Designing a nanobody against a DUF2007 domain-containing protein

The starting design is a nanobody (VHH) that sits against a mostly helical surface of a DUF2007 domain-containing protein from an Armatimonadota bacterium.

Starting nanobody: DVQLVESGGGVVQPGGSLRLSCVASGYDFFLLEFGWYRQAPGKEREKVAHITFLDRTTYADSAKGRFTISRDESKNTVYLQMNSLRPEDTAAYYCRAYFNGMGLDYWGQGTLVTVSS

Target, possibly one domain of the full protein: MEEDVCGQGENLVVVFRAPDEFTANIVRGLLVGEDIPVVIESRQVAMYDGALTMGEGFWGNLVVPEQYAAAAKEIIRVYQEKQPIEPDD

Folding the sequences together gives this model.
């Protein structure tokens, strides 16, 4: 993965909202494996919760430069389609 | 832990073909990236081929056009199809599985390929 994405003057786009750190690291690893520069913007629960009002435990965002957004979303879409069916148990 | 078991090596004449298989167990196969590496006597281990989550493939210059990496999720198996084999392809071939997101990095025990008349 390239260091930082700065210096290109590009907008960073959120491509995935991770419910927890484990999922964030999985998706980041998939993006890195496809040579997509990605940064995790972790949103600590205490910082923006009122945790009870969110309910789902929104952990953080994965962001990429705009030029990679389409490729990143395709990777994420394939990942979600290949997930074992375990939405609730 | 992930276990990788290679098979399909053997002795073949120049110009011949072999297909190597690497069966992976012990982890969700679809998340892993896979590579084939080889090590000839007295040389360092070198990457031959790599396949990503989306089945994007890359090859060493020495393998391009002759070798094809592929995988079959339903069998938890990664393949290396080797065509137009040359004596310089003689080596031990190793399967590697890894996943950047979790820092996982695993190697098989290898399978020997000998190309000679």
């Amino acid at each position: 993965m390239e260091e930082d994405v700065c210096g290109q003057g590009e907008n960073l786009v959120v491509v995935f909202r991770a419910p927890d750190e484990f999922t964030a690291n999985i998706v980041r690893g998939l993006l890195v494996g496809e040579d997509i520069p990605v940064v995790i913007e972790s949103r600590q629960v205490a910082m923006y919760d009122g945790a009870l009002t969110m309910g789902e435990g929104f952990w953080g965002n994965l962001v990429v430069p705009e030029q990679y957004a389409a490729a990143a979303k395709e990777i994420i879409r394939v990942y979600q389609e290949k997930q074992p069916i375990e939405p609730d148990d | 832990d992930v276990q990788l078991v290679e098979s399909g090596g053997g002795v073949v004449q120049p110009g011949g073909s072999l297909r190597l298989s690497c069966v992976a167990s012990g982890y969700d196969f679809f998340l892993l990236e896979f590579g084939w590496y080889r090590q000839a006597p007295g040389k360092e281990r070198e990457k031959v081929a790599h396949i990503t989550f989306l089945d994007r493939t890359t090859y060493a210059d020495s393998a391009k056009g002759r070798f094809t990496i592929s995988r079959d999720e339903s069998k938890n198996t990664v393949y290396l199809q080797m065509n137009s084999l040359r004596p310089e392809d003689t080596a031990a071939y190793y399967c590697r599985a890894y996943f950047n997101g979790m820092g996982l990095d695993y190697w098989g025990q290898g399978t020997l390929v000998t190309v000679s008349s």

Numbering is sequential along each chain and follows no antibody scheme. The binder's CDR2 surrounds target Glu34 with Thr52, Phe53, Leu54 and Arg56, while Phe53 also covers a hydrophobic patch of target Leu30, Ile75, Val78 and Tyr79. CDR1 lies beside it, reaching target Lys82, and CDR3 follows the target helix from Phe22 to Val32.

All structures and outcomes here are computed predictions, untested by experiment. Each round edits the template, meaning the best binder so far.

1. What does p.Leu31Ile/p.Leu54Phe/p.Arg56Tyr/p.Asn100Arg do? Binder Leu31 touches target Leu30 and Tyr79, Leu54 meets target Glu34, Ile75 and Val78, Arg56 pairs with target Glu34, and Asn100 touches target Val32. The variant ranks worse and is dropped. It has no reliable pose, so the cause is uncertain, although tyrosine cannot replace arginine's salt bridge.

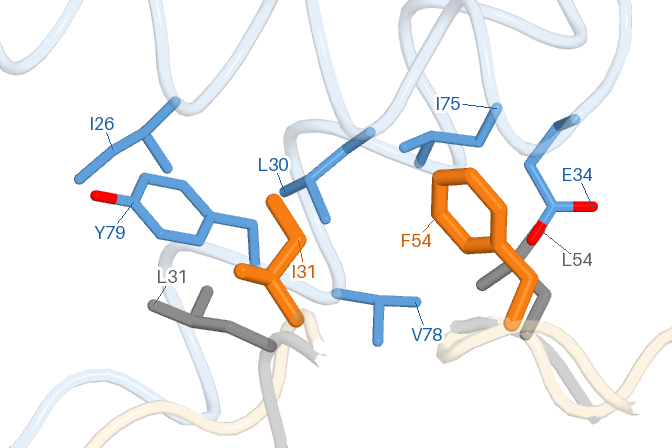
Edits p.Leu54Phe/p.Leu31Ile overlaid on the template's pose, with old side chains gray, new ones orange and target residues, including Leu30, Glu34 and Tyr79, blue. These views use one predicted model apiece and draw its polar contacts as dashes; the discussion ignores those that don't recur across predictions.

2. Binder Met102 in CDR3 rests on target Phe22. How does p.Met102Leu fare? It ranks better and becomes the template. Leu102 keeps that contact and adds target Ile26, suggesting that a branched hydrophobic side chain fits these neighbouring helix turns more snugly than flexible methionine.

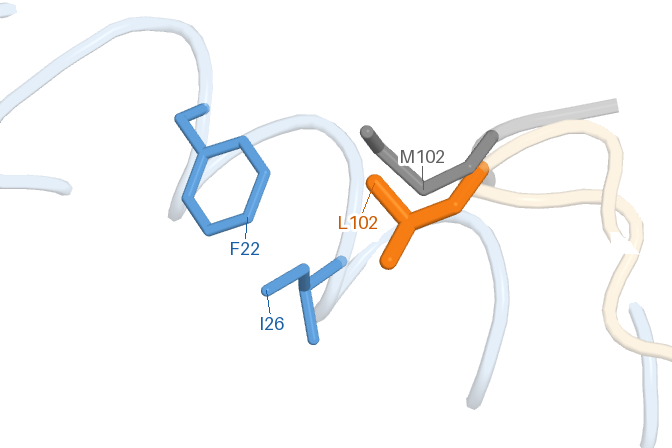
Edit p.Met102Leu beside target Phe22 and Ile26.

3. Binder Phe53 covers the hydrophobic patch, and its backbone hydrogen-bonds to target Glu34. What follows from p.Phe53Ile? The modelled interaction gets much weaker, and Phe53 stays. The variant cannot be placed with confidence. Isoleucine is also hydrophobic, so the patch probably needs the ring's reach and broad face.

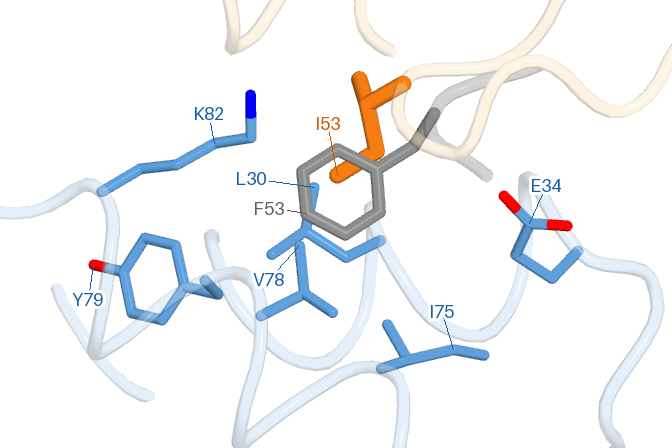
Edit p.Phe53Ile among target Leu30, Glu34, Ile75, Val78 and Tyr79.

4. Binder Phe30 now touches target Tyr79 and Lys82, while Leu54 meets target Glu34, Ile75 and Val78. What about p.Phe30Ile/p.Leu54Val? The ranking is about level, and the template stands. Ile30 keeps only target Lys82, and Val54 only target Glu34. Binder Leu31 gains target Ile26, which may offset the losses, though binder Arg71 comes near the like charge of target Lys82.

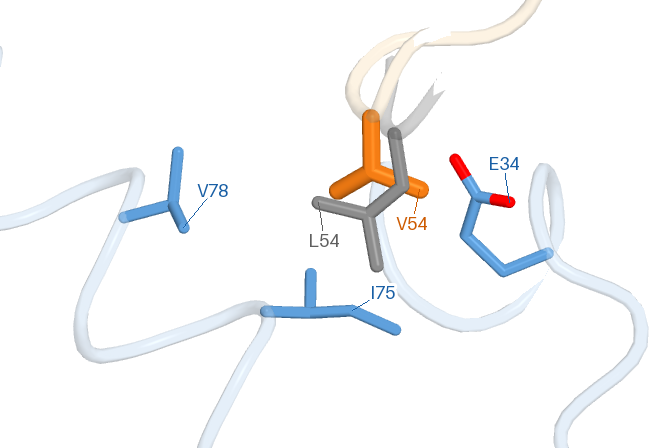
Edit p.Leu54Val with target Glu34, Ile75 and Val78.

5. In the template, binder Arg56 forms salt bridges with target Glu34 and Asp35 and hydrogen-bonds to the backbone of target Gly33. Where does p.Arg56Pro rank? It ranks far worse and is discarded. No dependable pose emerges. Proline offers neither a positive charge nor a hydrogen-bond donor to this acidic spot, and it may also distort CDR2.

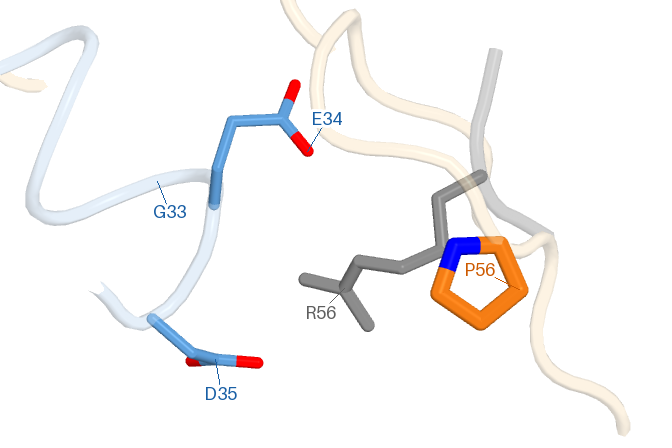
Edit p.Arg56Pro overlaid on the template's pose, near target Gly33, Glu34 and Asp35.

6. Binder Glu33 only grazes target Gly33. What is the effect of p.Glu33Gln? The modelled interaction gets weaker, so the glutamate stays. Gln33 rests against target Gly33, but binder Leu31 loses target Leu30, and binder Arg56 loses its bonds to target Gly33 and Asp35. The glutamate's charge may help position its neighbours.

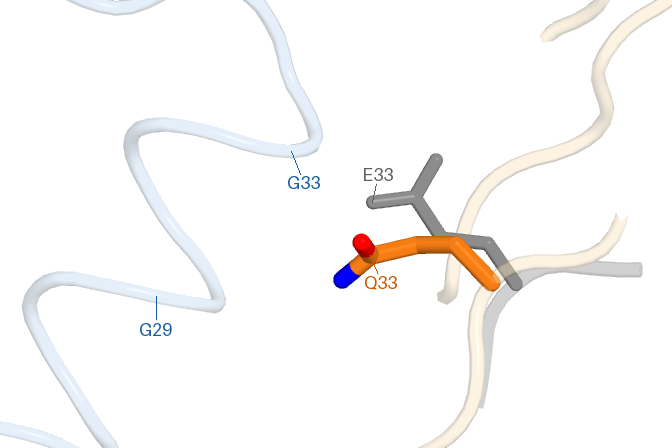
Edit p.Glu33Gln facing target Gly29 and Gly33.

7. Binder Leu54 lies on target Glu34, Ile75 and Val78, and Phe99 on target Ile26, Gly29 and Leu30. How does p.Leu54Met/p.Phe99His compare? It ranks far better, and both edits enter the template. Met54 keeps leucine's partners, His99 gives up target Leu30 but hydrogen-bonds to the backbone of target Ile26, and binder Asn100 regains target Val32. The new bond may anchor CDR3 and methionine may settle more easily, but neither edit is tested alone.

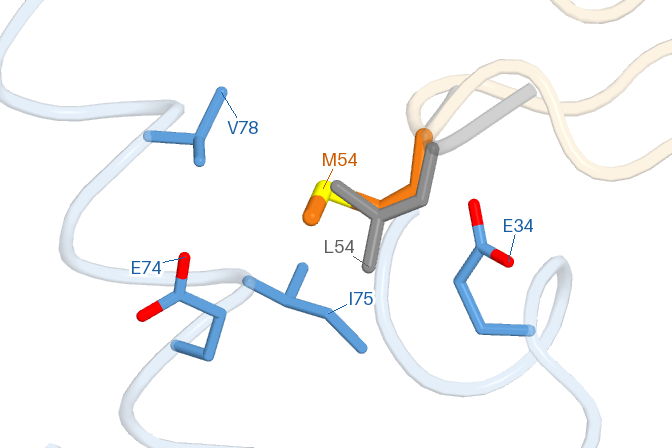
Edit p.Leu54Met against target Glu34, Glu74, Ile75 and Val78.

8. What happens with p.Glu33Gln/p.Met54Leu/p.Tyr98Met/p.Asn100Glu? Binder Glu33 touches target Gly33, Met54 meets target Glu34, Ile75 and Val78, Asn100 touches target Val32, and Tyr98 has no lasting partner. The variant ranks far worse and is set aside. Its contacts are essentially unchanged and do not explain the fall, though p.Glu33Gln is already unfavorable alone.

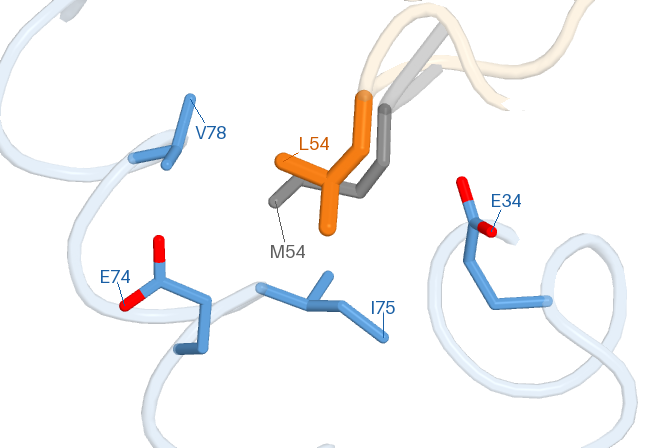
Edit p.Met54Leu with target Glu34, Glu74, Ile75 and Val78.

9. Binder Gly101 skims target Asn25, Arg28 and Gly29, and Met54 sits as before. What comes of p.Met54Leu/p.Gly101Tyr? A much weaker modelled interaction leaves the template in place. Leu54 keeps methionine's partners, and Tyr101 presses on glycine's neighbours plus target Val32, which binder Asn100 loses. The ring may crowd the helix despite its added contact, or the loss of methionine may be responsible.

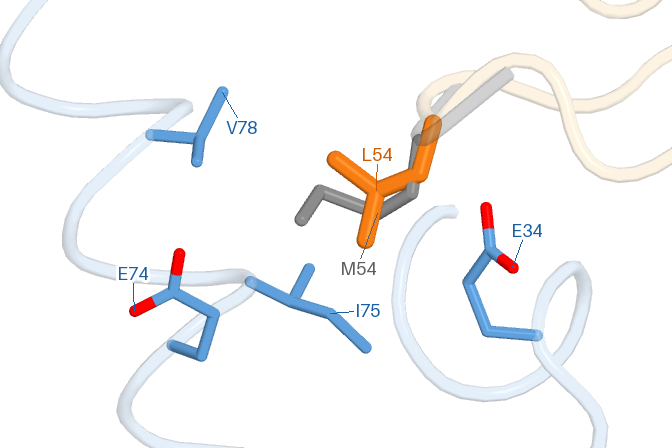
Target Glu34, Glu74, Ile75 and Val78 around edit p.Met54Leu.

10. Binder Phe30 leans on target Lys82, and Met54 on target Glu34, Ile75 and Val78. How does p.Phe30Glu/p.Met54His do? It ranks far worse and is not kept. Its placement is uncertain. Glutamate could in principle pair with the lysine, but making both side chains polar plausibly sacrifices hydrophobic packing.

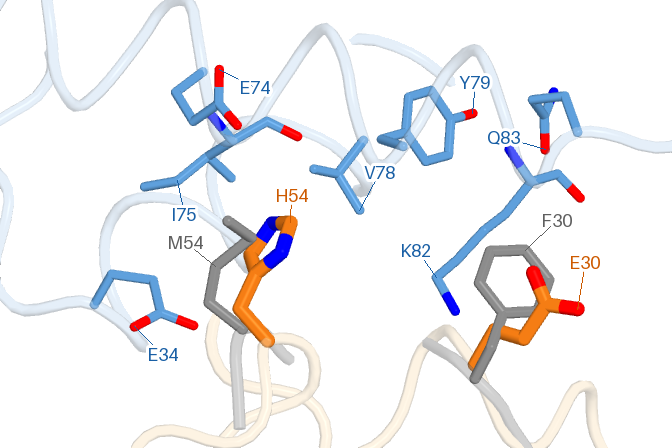
Edits p.Met54His/p.Phe30Glu overlaid on the template's pose, near target Glu34, Ile75, Val78 and Lys82.

11. What does p.Tyr27Phe/p.Leu31Phe/p.His99Tyr/p.Gly101Leu bring? Binder Tyr27 brushes target Phe22, Leu31 touches target Leu30 and Tyr79, His99 bonds to target Ile26, and Gly101 skims the helix. The modelled interaction gets far weaker, and the template is unchanged. With no trustworthy pose, crowding by three larger side chains and loss of histidine's hydrogen bond remain only possibilities.

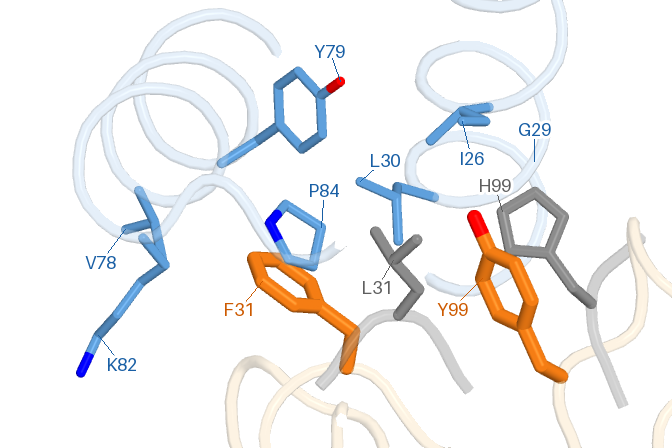
Edits p.Leu31Phe/p.His99Tyr near target Ile26, Gly29, Leu30 and Tyr79.

12. Binder Asp28 and Asp55 have no stable target partners, while Glu33 touches target Gly33 and Met54 meets target Glu34, Ile75 and Val78. Where does p.Asp28Pro/p.Glu33Gln/p.Met54Leu/p.Asp55Gly land? It ranks far worse and is dropped. The edited positions keep their contacts, but binder Glu73 in the framework loses its salt bridge to target Lys82. Proline and glycine may alter the loops. Rounds 8 and 9 share both p.Met54Leu and a large fall, which implicates that edit without isolating it.

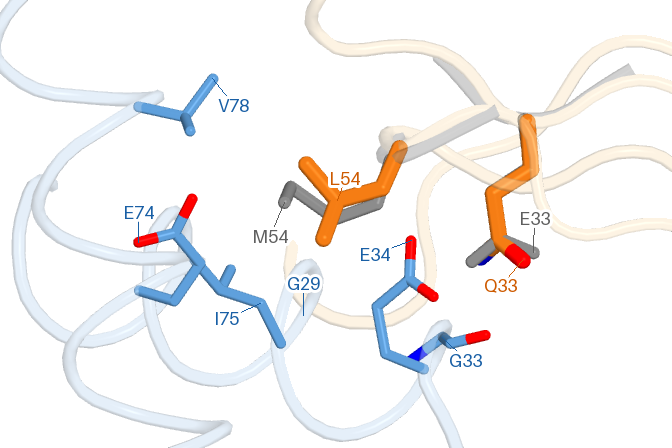
Edits p.Met54Leu/p.Glu33Gln with target Gly33, Glu34, Ile75 and Val78.

13. Binder Tyr98 makes no sustained contact with the target. What does p.Tyr98Met do alone? The ranking hardly moves, and the template keeps tyrosine. Met98 finds no steady partner either, so the fall in round 8 probably comes from the other edits.

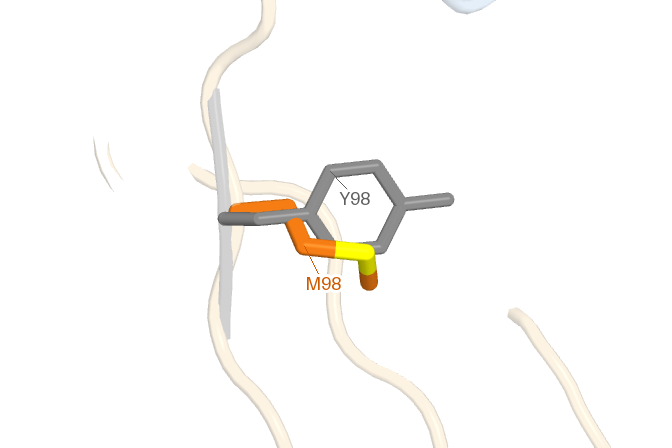
Edit p.Tyr98Met, with no target residue near enough to draw.

14. How does p.Phe30Ile/p.Leu31Ile/p.Leu32Phe/p.Asn100Ala fare? Binder Phe30 touches target Lys82, Leu31 meets target Leu30 and Tyr79, Asn100 touches target Val32, and Leu32 has no regular partner. The modelled interaction gets stronger, making this the template. Ile30 contacts target Tyr79 and Lys82, Ile31 and Ala100 touch the target only lightly, and Phe32 stays out of steady contact. CDR1 may adopt a more suitable shape, but the contacts single out no edit.

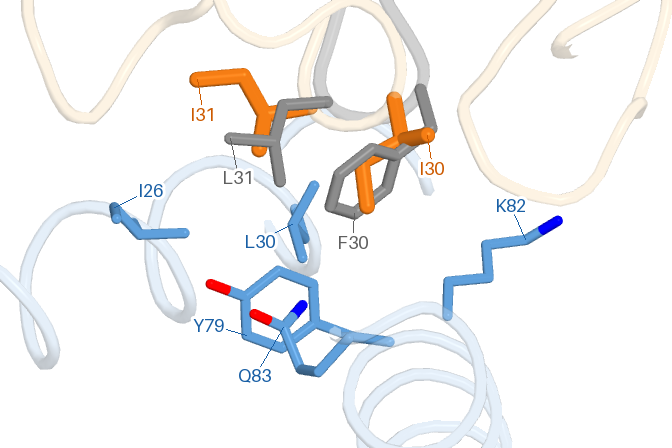
Edits p.Phe30Ile/p.Leu31Ile beside target Ile26, Leu30, Tyr79 and Lys82.

15. Binder Thr52 hydrogen-bonds to target Glu34, and Gly101 grazes target Asn25, Arg28 and Gly29. What results from p.Thr52Ile/p.Gly101Leu? The pair ranks far worse and is discarded. No pose is convincing. Isoleucine lacks threonine's bonding hydroxyl, and leucine may be too bulky beside the helix, in keeping with rounds 9 and 11.

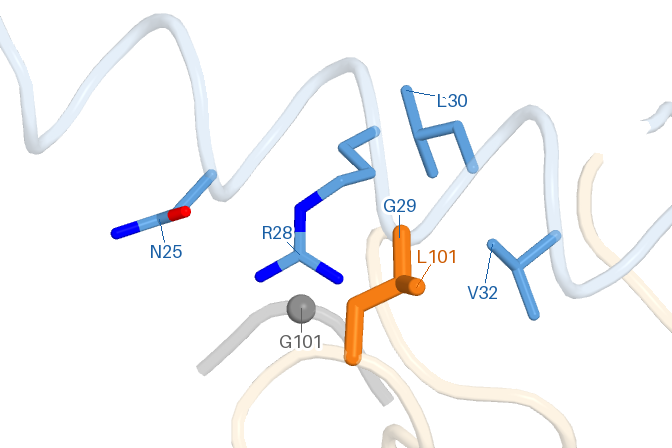
Edit p.Gly101Leu overlaid on the template's pose, by target Asn25, Arg28, Gly29 and Val32.

16. Binder Ile31 lightly touches target Ile26, Leu30 and Tyr79. What about p.Ile31Arg? It ranks worse, so isoleucine stays. Arg31 lies against target Ile26 without forming a salt bridge, and binder Ile30 loses target Tyr79. A long, charged side chain probably suits these hydrophobic surroundings poorly.

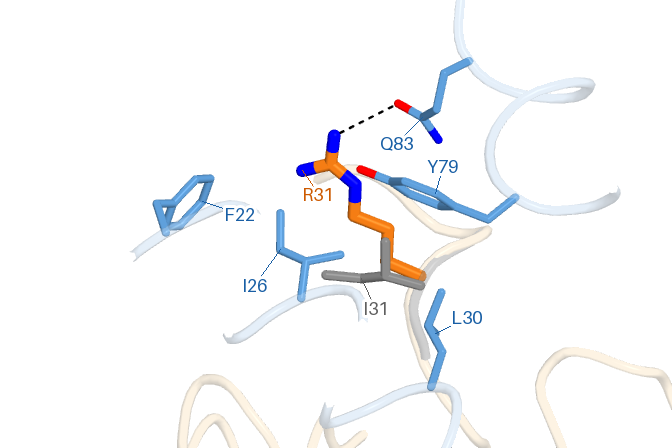
Edit p.Ile31Arg among target Phe22, Ile26, Leu30 and Tyr79.

The best design is the template from round 14, which also carries the edits of rounds 2 and 7. It ranks far better than the start, and its interface is predicted with confidence.

Best design: DVQLVESGGGVVQPGGSLRLSCVASGYDFIIFEFGWYRQAPGKEREKVAHITFMDRTTYADSAKGRFTISRDESKNTVYLQMNSLRPEDTAAYYCRAYHAGLGLDYWGQGTLVTVSS

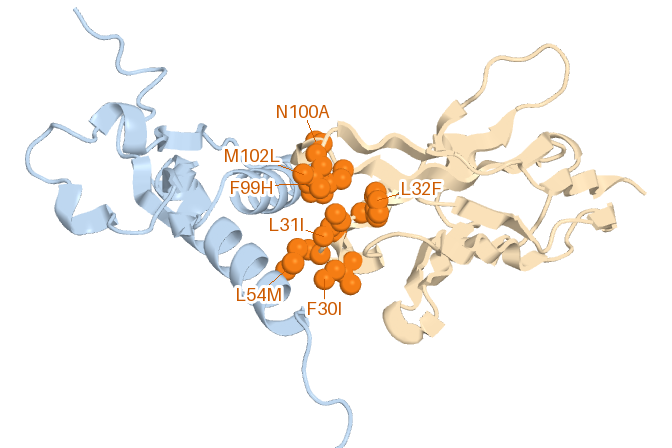
The whole final complex, with the target pale blue, the binder pale orange and side chains that differ from the start as orange spheres.

The predictions favor a binder whose CDR2 holds target Glu34 through a hydroxyl at position 52, the backbone at 53 and 54, and an arginine at 56 that also reaches target Asp35. The adjoining hydrophobic patch appears to need an aromatic ring at binder position 53, and the best designs have methionine at 54. Along the helix bearing target Phe22 and Ile26, the predictions favor binder Leu102, with a hydrogen-bonding His99 adopted together with Met54. Around the edge, binder Ile30 meets target Tyr79 and Lys82, binder Glu73 pairs with that lysine, and binder position 33 does better with glutamate than glutamine.

The single edits argue against isoleucine at binder position 53, proline at 56 and arginine at 31. Combined edits suggest, less firmly, avoiding bulk at 101, loss of the hydroxyl at 52 and polar side chains at 30 and 54.